# Editing a minibinder against cytochrome c

The target is cytochrome c from Bacteroidota: MKYNWLNSFFCLVFLGFMTSCGENTFKQGEMLYKTQCANCHMLDGQGLQSLIPPLAGFKFYPENRAQIACIITNGFKDTIRYNDRIYTEPMEAIPNLTEAEITNIINYINHAWGNDFGYVKISDVEDALNDCK

The starting minibinder is: KREAIRELRRELRDLGEEIRALERAEERRKRQFRRHGYYNEPRYKRVLRRVERRLRRLERQAEFTAAMLRAVLAA

The two are predicted to dock like this:
């Protein structure tokens, strides 16, 4: 009889733990995305027609996603071509974000909306930021 | 010519679809602003001005294309 309470508690904790794990993984990045990025790129990452490129499904800088840190910090002025659309409107820099906050934003984007673009380490972001032009 | 009429009608259709798509996208963005409160209002307004500018350009293009179509049909 003593084992029944422990087994029930363990099963309930285990099930709850399994079901909540994925939802909390990028929570800080999600909040930062909502406050810093979603005004333009939308909550669902779809962007805005031919004016603002999507982040959902669009793997910009596929070889080194940490380079997105330079776009966040410095803005972006170059033309983007994606899915037969041309995006020429500049992205303004987002000031006053720490390296940890930038890393959390990038990792949220990399895993949101069905994206599977890999994990970026804070050291990769630090290196990218030191090399931004 | 018949080829010219077809091309002008296609262009009008494409412009109309782009205008409506951009209008729907901007209305979706406005609803997001009202519902969620995660906003930087200067950023919101800058994008709004870009949308309005793009819509005006598309509408002028459509108006010009429609005038050309009417002229070709009248000839």
């Amino acid at each position: 009889m003593k084992y029944n309470w422990l087994n029930s508690f363990f099963c309930l904790v285990f099930l709850g733990f399994m079901t909540s794990c994925g939802e909390n993984t990028f929570k800080q990045g999600e909040m930062l995305y909502k406050t810093q990025c979603a005004n333009c790129h939308m909550l669902d990452g779809q962007g805005l027609q031919s004016l603002i490129p999507p982040l959902a499904g669009f793997k910009f800088y596929p070889e080194n996603r940490a380079q997105i840190a330079c776009i966040i910090t410095n803005g972006f002025k170059d033309t983007i071509r994606y899915n037969d659309r041309i995006y020429t409107e500049p992205m303004e820099a987002i000031p006053n974000l720490t390296e940890a906050e930038i890393t959390n934003i990038i990792n949220y984007i990399n895993h949101a909306w069905g994206n599977d673009f890999g994990y970026v380490k804070i050291s990769d972001v630090e290196d990218a930021l030191n090399d931004c032009k | 010519k018949r080829e010219a009429i077809r091309e002008l009608r296609r262009e009008l259709r494409d412009l109309g679809e782009e205008i409506r798509a951009l209008e729907r996208a901007e209305e979706r963005r406005k609803r997001q602003f009202r519902r969620h409160g995660y906003y930087n209002e200067p950023r919101y307004k800058r994008v709004l001005r870009r949308v309005e500018r793009r819509l005006r350009r598309l509408e002028r293009q459509a108006e010009f294309t429609a005038a050309m179509l009417r002229a070709v049909l009248a000839a």

Every structure and effect on binding here is predicted by computer, not measured.

## L22->M + R50->L

Q: Does L22->M + R50->L hurt the binder's predicted binding?

A: No, it helps, and this variant becomes the baseline, the best design so far and the one that receives further edits. In the first helix, M22 rests against target Q49 as leucine did. In the second, R50 gives up a salt bridge to target E89 and a hydrogen bond to the P90 backbone, while its replacement only grazes target L51 and E89. Binder F33 and R43 gain packing on target N39 and Q36, respectively. Neither edit can be credited alone.

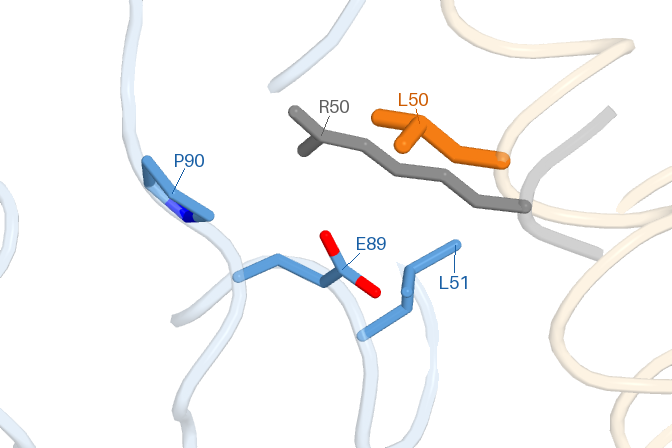
R50->L near target L51, E89 and P90, with the old side chain gray, the new one orange and target residues blue. Only one of the repeated predictions is pictured each time, with dashes for its possible hydrogen bonds; only those that persist from model to model count as bonds in the text.

## A21->Q + L50->N

Q: Is A21->Q + L50->N a predicted gain, loss or neutral change for binding?

A: A large loss, so the baseline stays. A21 sat against target Q49, and L50 brushed target L51 and E89, but the variant cannot be placed reliably on the target. Glutamine may crowd the first site, or polar asparagine may suit the second poorly.

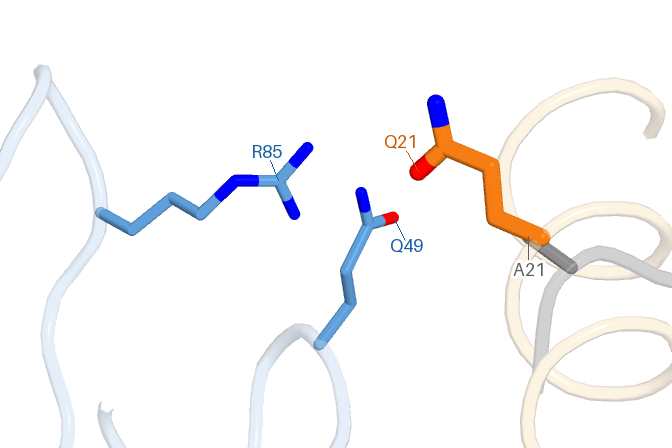
A21->Q near target Q49 and R85.

## F33->Q + N40->F

Q: What consequence is expected from F33->Q + N40->F for target engagement?

A: Probably no change, and the edits are not kept. F33 packed against target A38 and N39, whereas glutamine only skims N39. In the binder's loop, position 40 stays marginal with either side chain. The ring at 33 appears dispensable.

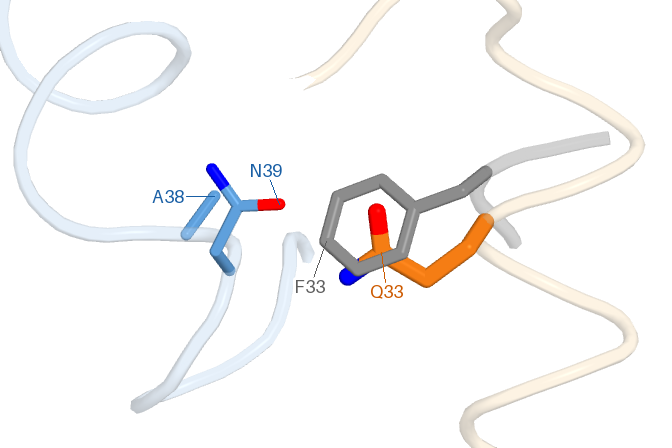
F33->Q near target A38 and N39.

## E18->P + V51->L

Q: Would E18->P + V51->L be predicted to mature affinity?

A: No, modelled affinity erodes sharply and the pair is dropped. E18 hydrogen-bonded to target S50, and binder V51 lightly touched target L48 and L51. No dependable bound arrangement emerges. Proline cannot make that bond and tends to break helices, making it the likelier culprit, though the larger leucine could contribute.

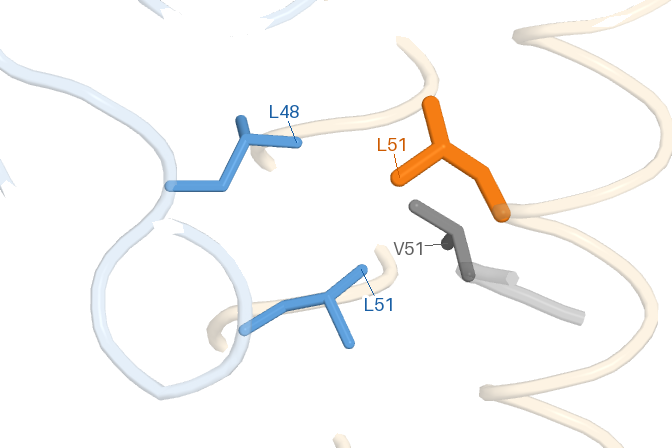
Binder V51->L near target L48 and L51.

## A25->P + Y38->R

Q: How does predicted binding shift, if at all, with A25->P + Y38->R?

A: It shifts far downward, leaving the baseline in place. A25 lay against target L48, and loop residue Y38 grazed target K34 and N39. The variant's position on the target is uncertain. Proline may distort the first helix, and arginine may be repelled by target K34.

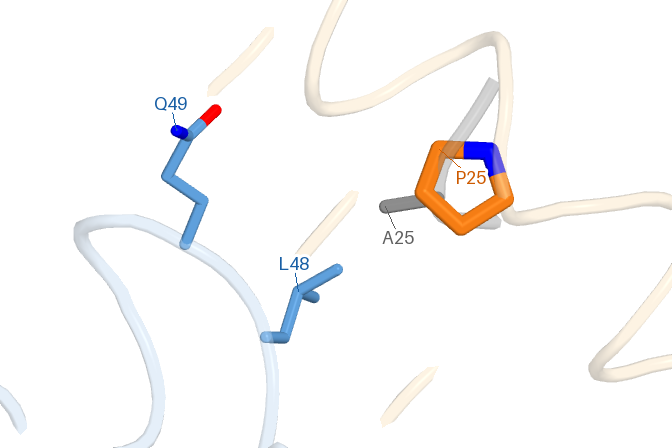
A25->P near target L48 and Q49.

## R46->K

Q: Following R46->K, how does the binder compare with the baseline?

A: It is predicted to bind comparably and is not adopted. Lysine keeps the positive charge, along with the packing and salt bridge to target E92. Binder F33 loses contact with target N39 at no evident cost.

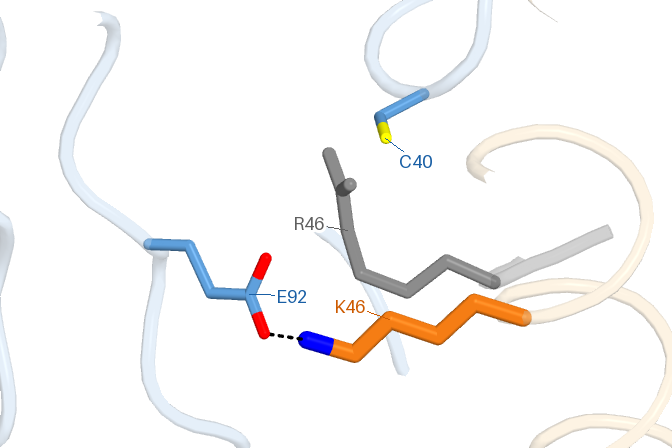
R46->K near target C40 and E92.

## M22->K + E26->K

Q: Does M22->K + E26->K hurt predicted binding?

A: Yes, badly, and the baseline stands. M22 packed against target Q49, while E26 just reached target L48. With both lysines, no credible placement is found. Extra positive charge on an arginine-rich helix, beside an uncharged target patch, may be to blame.

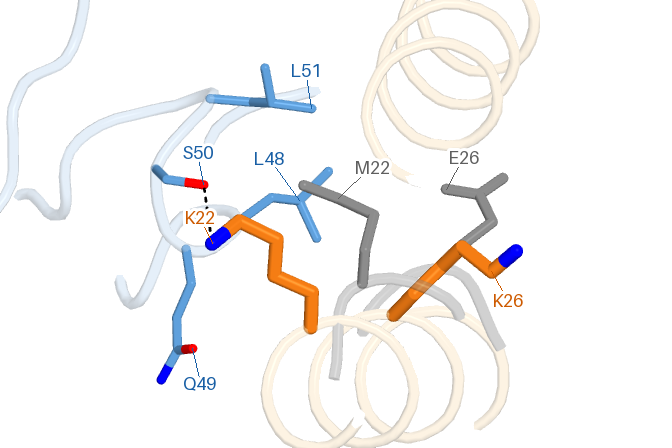
M22->K + E26->K near target L48, Q49, S50 and L51.

## R46->Q

Q: Is R46->Q a gain, a loss or neutral for computed binding?

A: Neutral, so arginine stays. Glutamine replaces the salt bridge to target E92 with a hydrogen bond, and binder R43 loses its contacts with target Q36. Position 46 apparently does not need a charge.

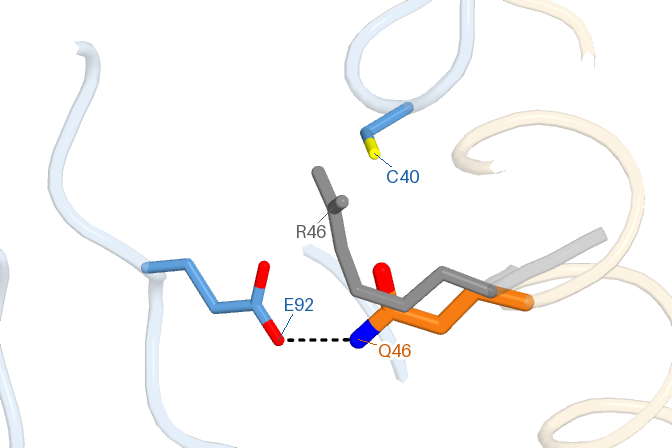
R46->Q near target C40 and E92.

## R57->K

Q: Predict the consequence of R57->K for target engagement.

A: Probably no change, and the baseline is kept. R57, in the second helix, hardly reached target E89, and the shorter lysine makes no lasting contact. Binder F33 and R43 also shed some packing, with no apparent penalty.

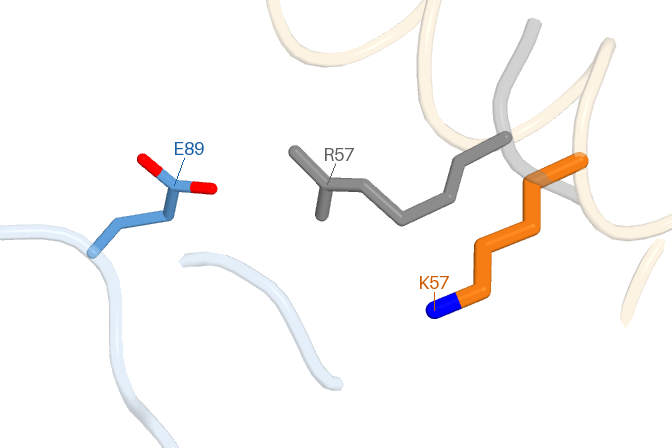
R57->K near target E89.

## A21->I + R46->G

Q: Would A21->I + R46->G be expected to mature affinity?

A: No, predicted affinity falls and the variant is set aside. Isoleucine still meets target Q49, but binder M22 no longer does. Glycine gives up target E92, and binder R43 loses its packing on target Q36. Crowding at 21 or a glycine-loosened second helix could each explain the decline.

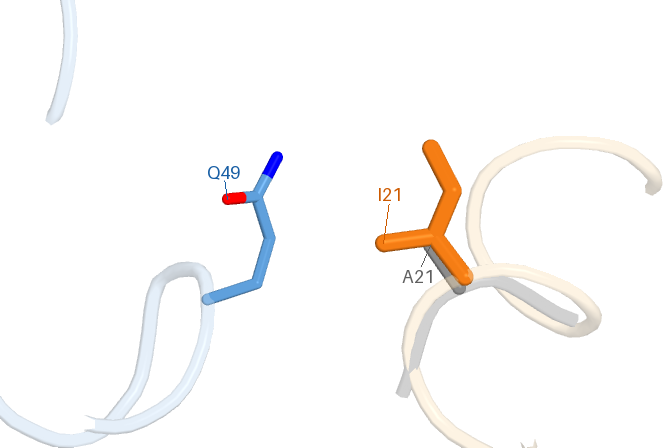
A21->I near target Q49.

## R43->V

Q: Which way, if any, does modelled binding move with R43->V?

A: Upward, making this the new baseline. Early in the second helix, R43 hydrogen-bonded to target Q36 and packed against Q36 and N39. Valine keeps only the N39 contact, while binder F33 and V47 lose packing on target N39 and C40, respectively. These losses do not explain the gain, though a compact side chain may settle more easily here than a long, charged one.

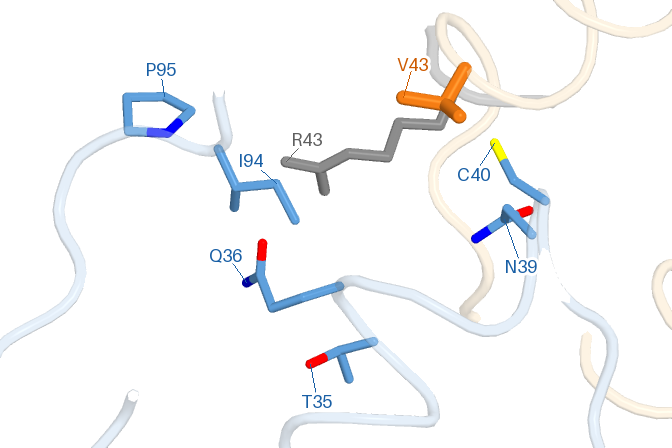
R43->V near target T35, Q36, N39, C40, I94 and P95.

## A25->M + R29->M

Q: After A25->M + R29->M, how does the binder compare with the baseline?

A: It is predicted to bind far worse and is discarded. Both methionines add contacts: M25 reaches target Q49 as well as L48, and M29 reaches target L48 as well as M42. However, binder E18 and R54 lose their hydrogen bonds to target S50, and M22 leaves target Q49. Bulk at 25 may push the helix out of position.

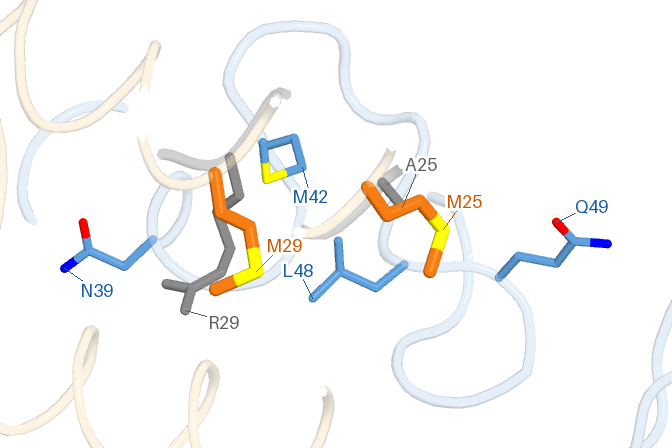
A25->M + R29->M near target N39, M42, L48 and Q49.

## Q32->I + R54->Y

Q: Is Q32->I + R54->Y predicted to hurt binding?

A: Yes, so neither edit is kept. Q32 hydrogen-bonded to the backbone of target A38 and L43 and packed against M42 and L43. Isoleucine has no polar group for those bonds and only brushes M42. Tyrosine rests on target S50 and L51 but lacks arginine's hydrogen bond to S50 and salt bridge to E89. Either loss of polar contacts could matter.

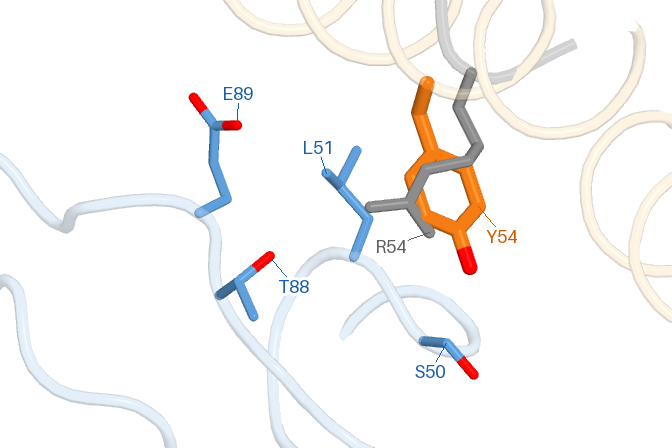
R54->Y near target S50, L51, T88 and E89.

## F33->Y + N40->T

Q: Label F33->Y + N40->T as a predicted gain, loss or neutral change for binding.

A: A gain, and it becomes the baseline. Both old residues only skimmed target N39, and neither replacement holds a contact, so the benefit looks indirect. Binder R29 now hydrogen-bonds to target N39, while binder Y38 hydrogen-bonds to target K34 and packs against L43. The pair may reposition the loop, outweighing the loss of the salt bridge between binder R46 and target E92.

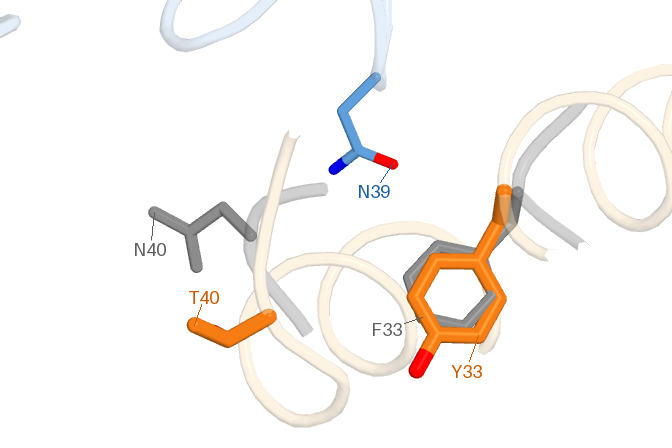
F33->Y + N40->T near target N39.

## E18->D + Y38->I

Q: What is E18->D + Y38->I predicted to do to target engagement?

A: It probably weakens it greatly, and the baseline holds. Aspartate, one carbon shorter than glutamate, loses the hydrogen bond to target S50. Isoleucine still touches target K34 and T35, but loses tyrosine's hydrogen bond to K34 and its packing on L43. The damage cannot be divided between them.

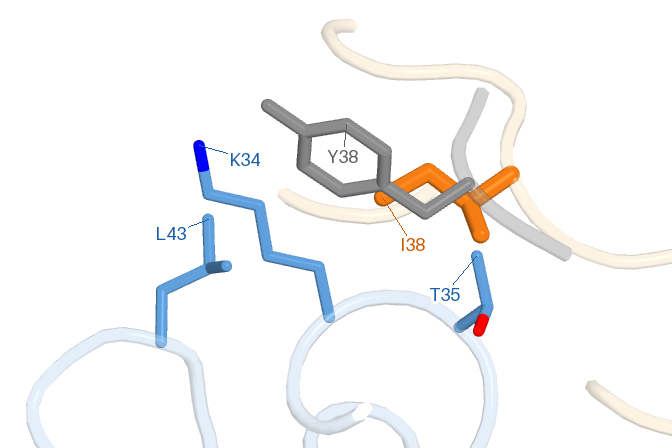
Y38->I near target K34, T35 and L43.

## E26->D

Q: Does E26->D count as a predicted affinity-maturing change?

A: No, computed affinity erodes, so glutamate stays. E26 only grazed target L48, and aspartate makes no regular contact. Binder R29 also loses its hydrogen bond to target N39. Aspartate is less favorable in helices and may unsettle this stretch.

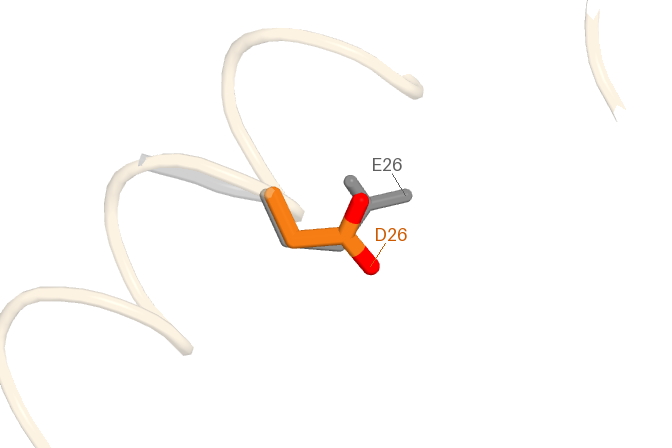
E26->D, with no target residue close enough to draw.

## Y44->H

Q: How does binding shift in the model, if at all, with Y44->H?

A: It shifts steeply downward, and the edit is rejected. Both rings make only glancing contact with target N39. Yet binder Y38 loses its hydrogen bond to target K34, the V43 backbone loses one to target N39, and R29 leaves target L48. Binder R46 regains its salt bridge to target E92 without rescuing the variant. Y44 may support the junction of loop and second helix.

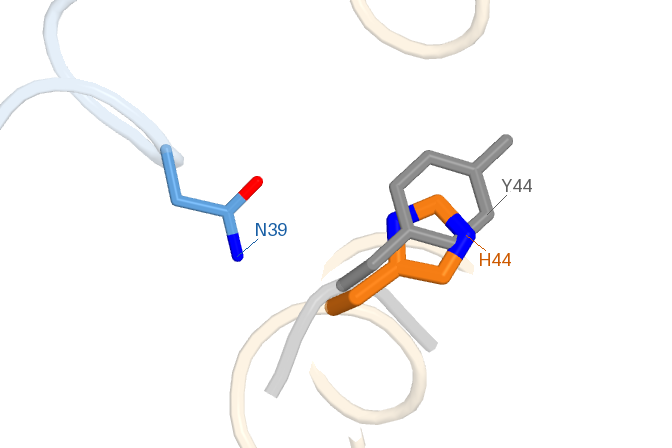
Y44->H near target N39.

## R29->L + R54->F

Q: With R29->L + R54->F, how does the binder compare with the baseline?

A: Predicted binding is comparable, and the baseline remains. Leucine keeps contact with target M42 but loses L48 and the hydrogen bond to N39. Phenylalanine trades hydrogen bonds to target S50 for packing on it, still touching L51. Nonpolar contact may compensate at both sites. This also points to Q32->I as the likelier problem in the variant containing R54->Y.

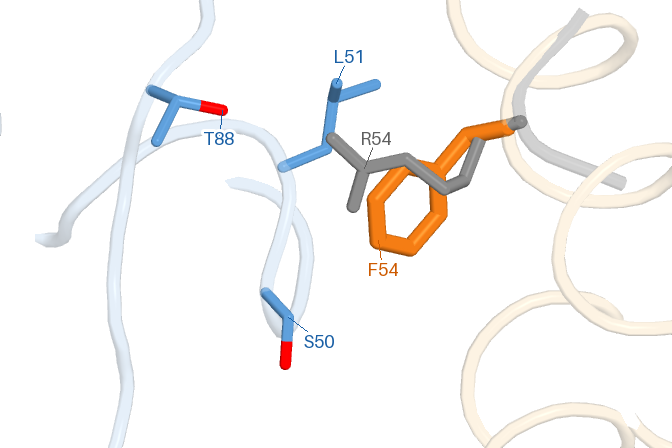
R54->F near target S50, L51 and T88.

## D14->M

Q: Does D14->M hurt predicted binding?

A: No, it is essentially unchanged, and the edit is not carried forward. Neither side chain at this first-helix position has a persistent target contact, which probably explains the indifference.

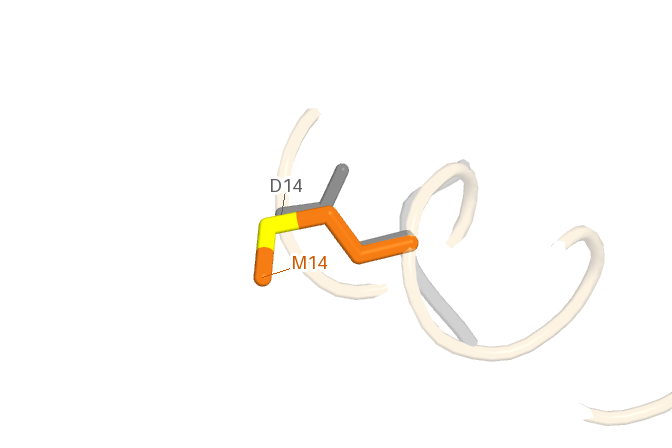
D14->M, with no target residue close enough to draw.

## The resulting design

The best design carries L22->M + F33->Y + N40->T + R43->V + R50->L. It is predicted to bind far better than the start, with a confidently modelled interface.

Its sequence is: KREAIRELRRELRDLGEEIRAMERAEERRKRQYRRHGYYTEPVYKRVLRLVERRLRRLERQAEFTAAMLRAVLAA

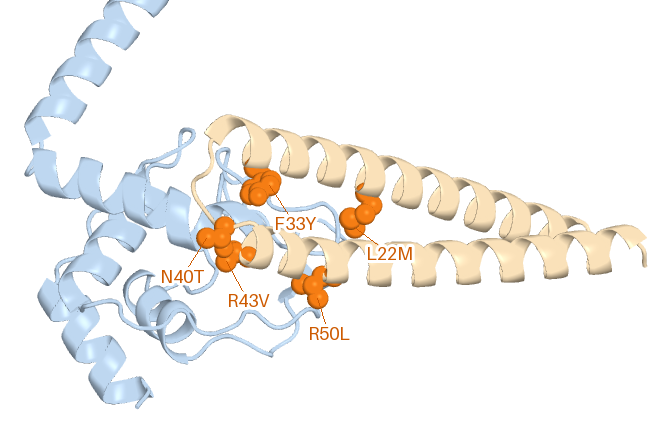
The final complex, with the target pale blue, the binder pale orange and side chains that differ from the start as orange spheres.

## What this target wants from a binder

Along the first helix, the predictions favor E18 reaching target S50, small alanines at 21 and 25 against target Q49 and L48, and methionine at 22. Binder R28 pairs with target D44, and Q32 bonds to the target backbone beside the hydrophobic M42 and L43, with binder H36 also covering L43. Much of the evidence for these preferences comes from paired edits, and R28 and H36 are untested.

Around the loop, the predictions favor Y38 against target K34, T35 and L43, and compact V43 joining Y39 and V47 at target N39. Binder E26, Y44 and the Y33 and T40 pair appear to help indirectly. Further along, binder L50 and R53 meet target E89, and R54 meets target S50 and L51. Positions 29 and 54 accept leucine and phenylalanine together, and the charge at 46 is optional.

The predictions argue against proline or glycine in the contacting helices, bulk at 21 or 25, lysines at 22 and 26 together, and shortening the side chains at 18, 26, 32, 38 or 44. Added packing appears to be a poor trade when it disturbs the surrounding fit.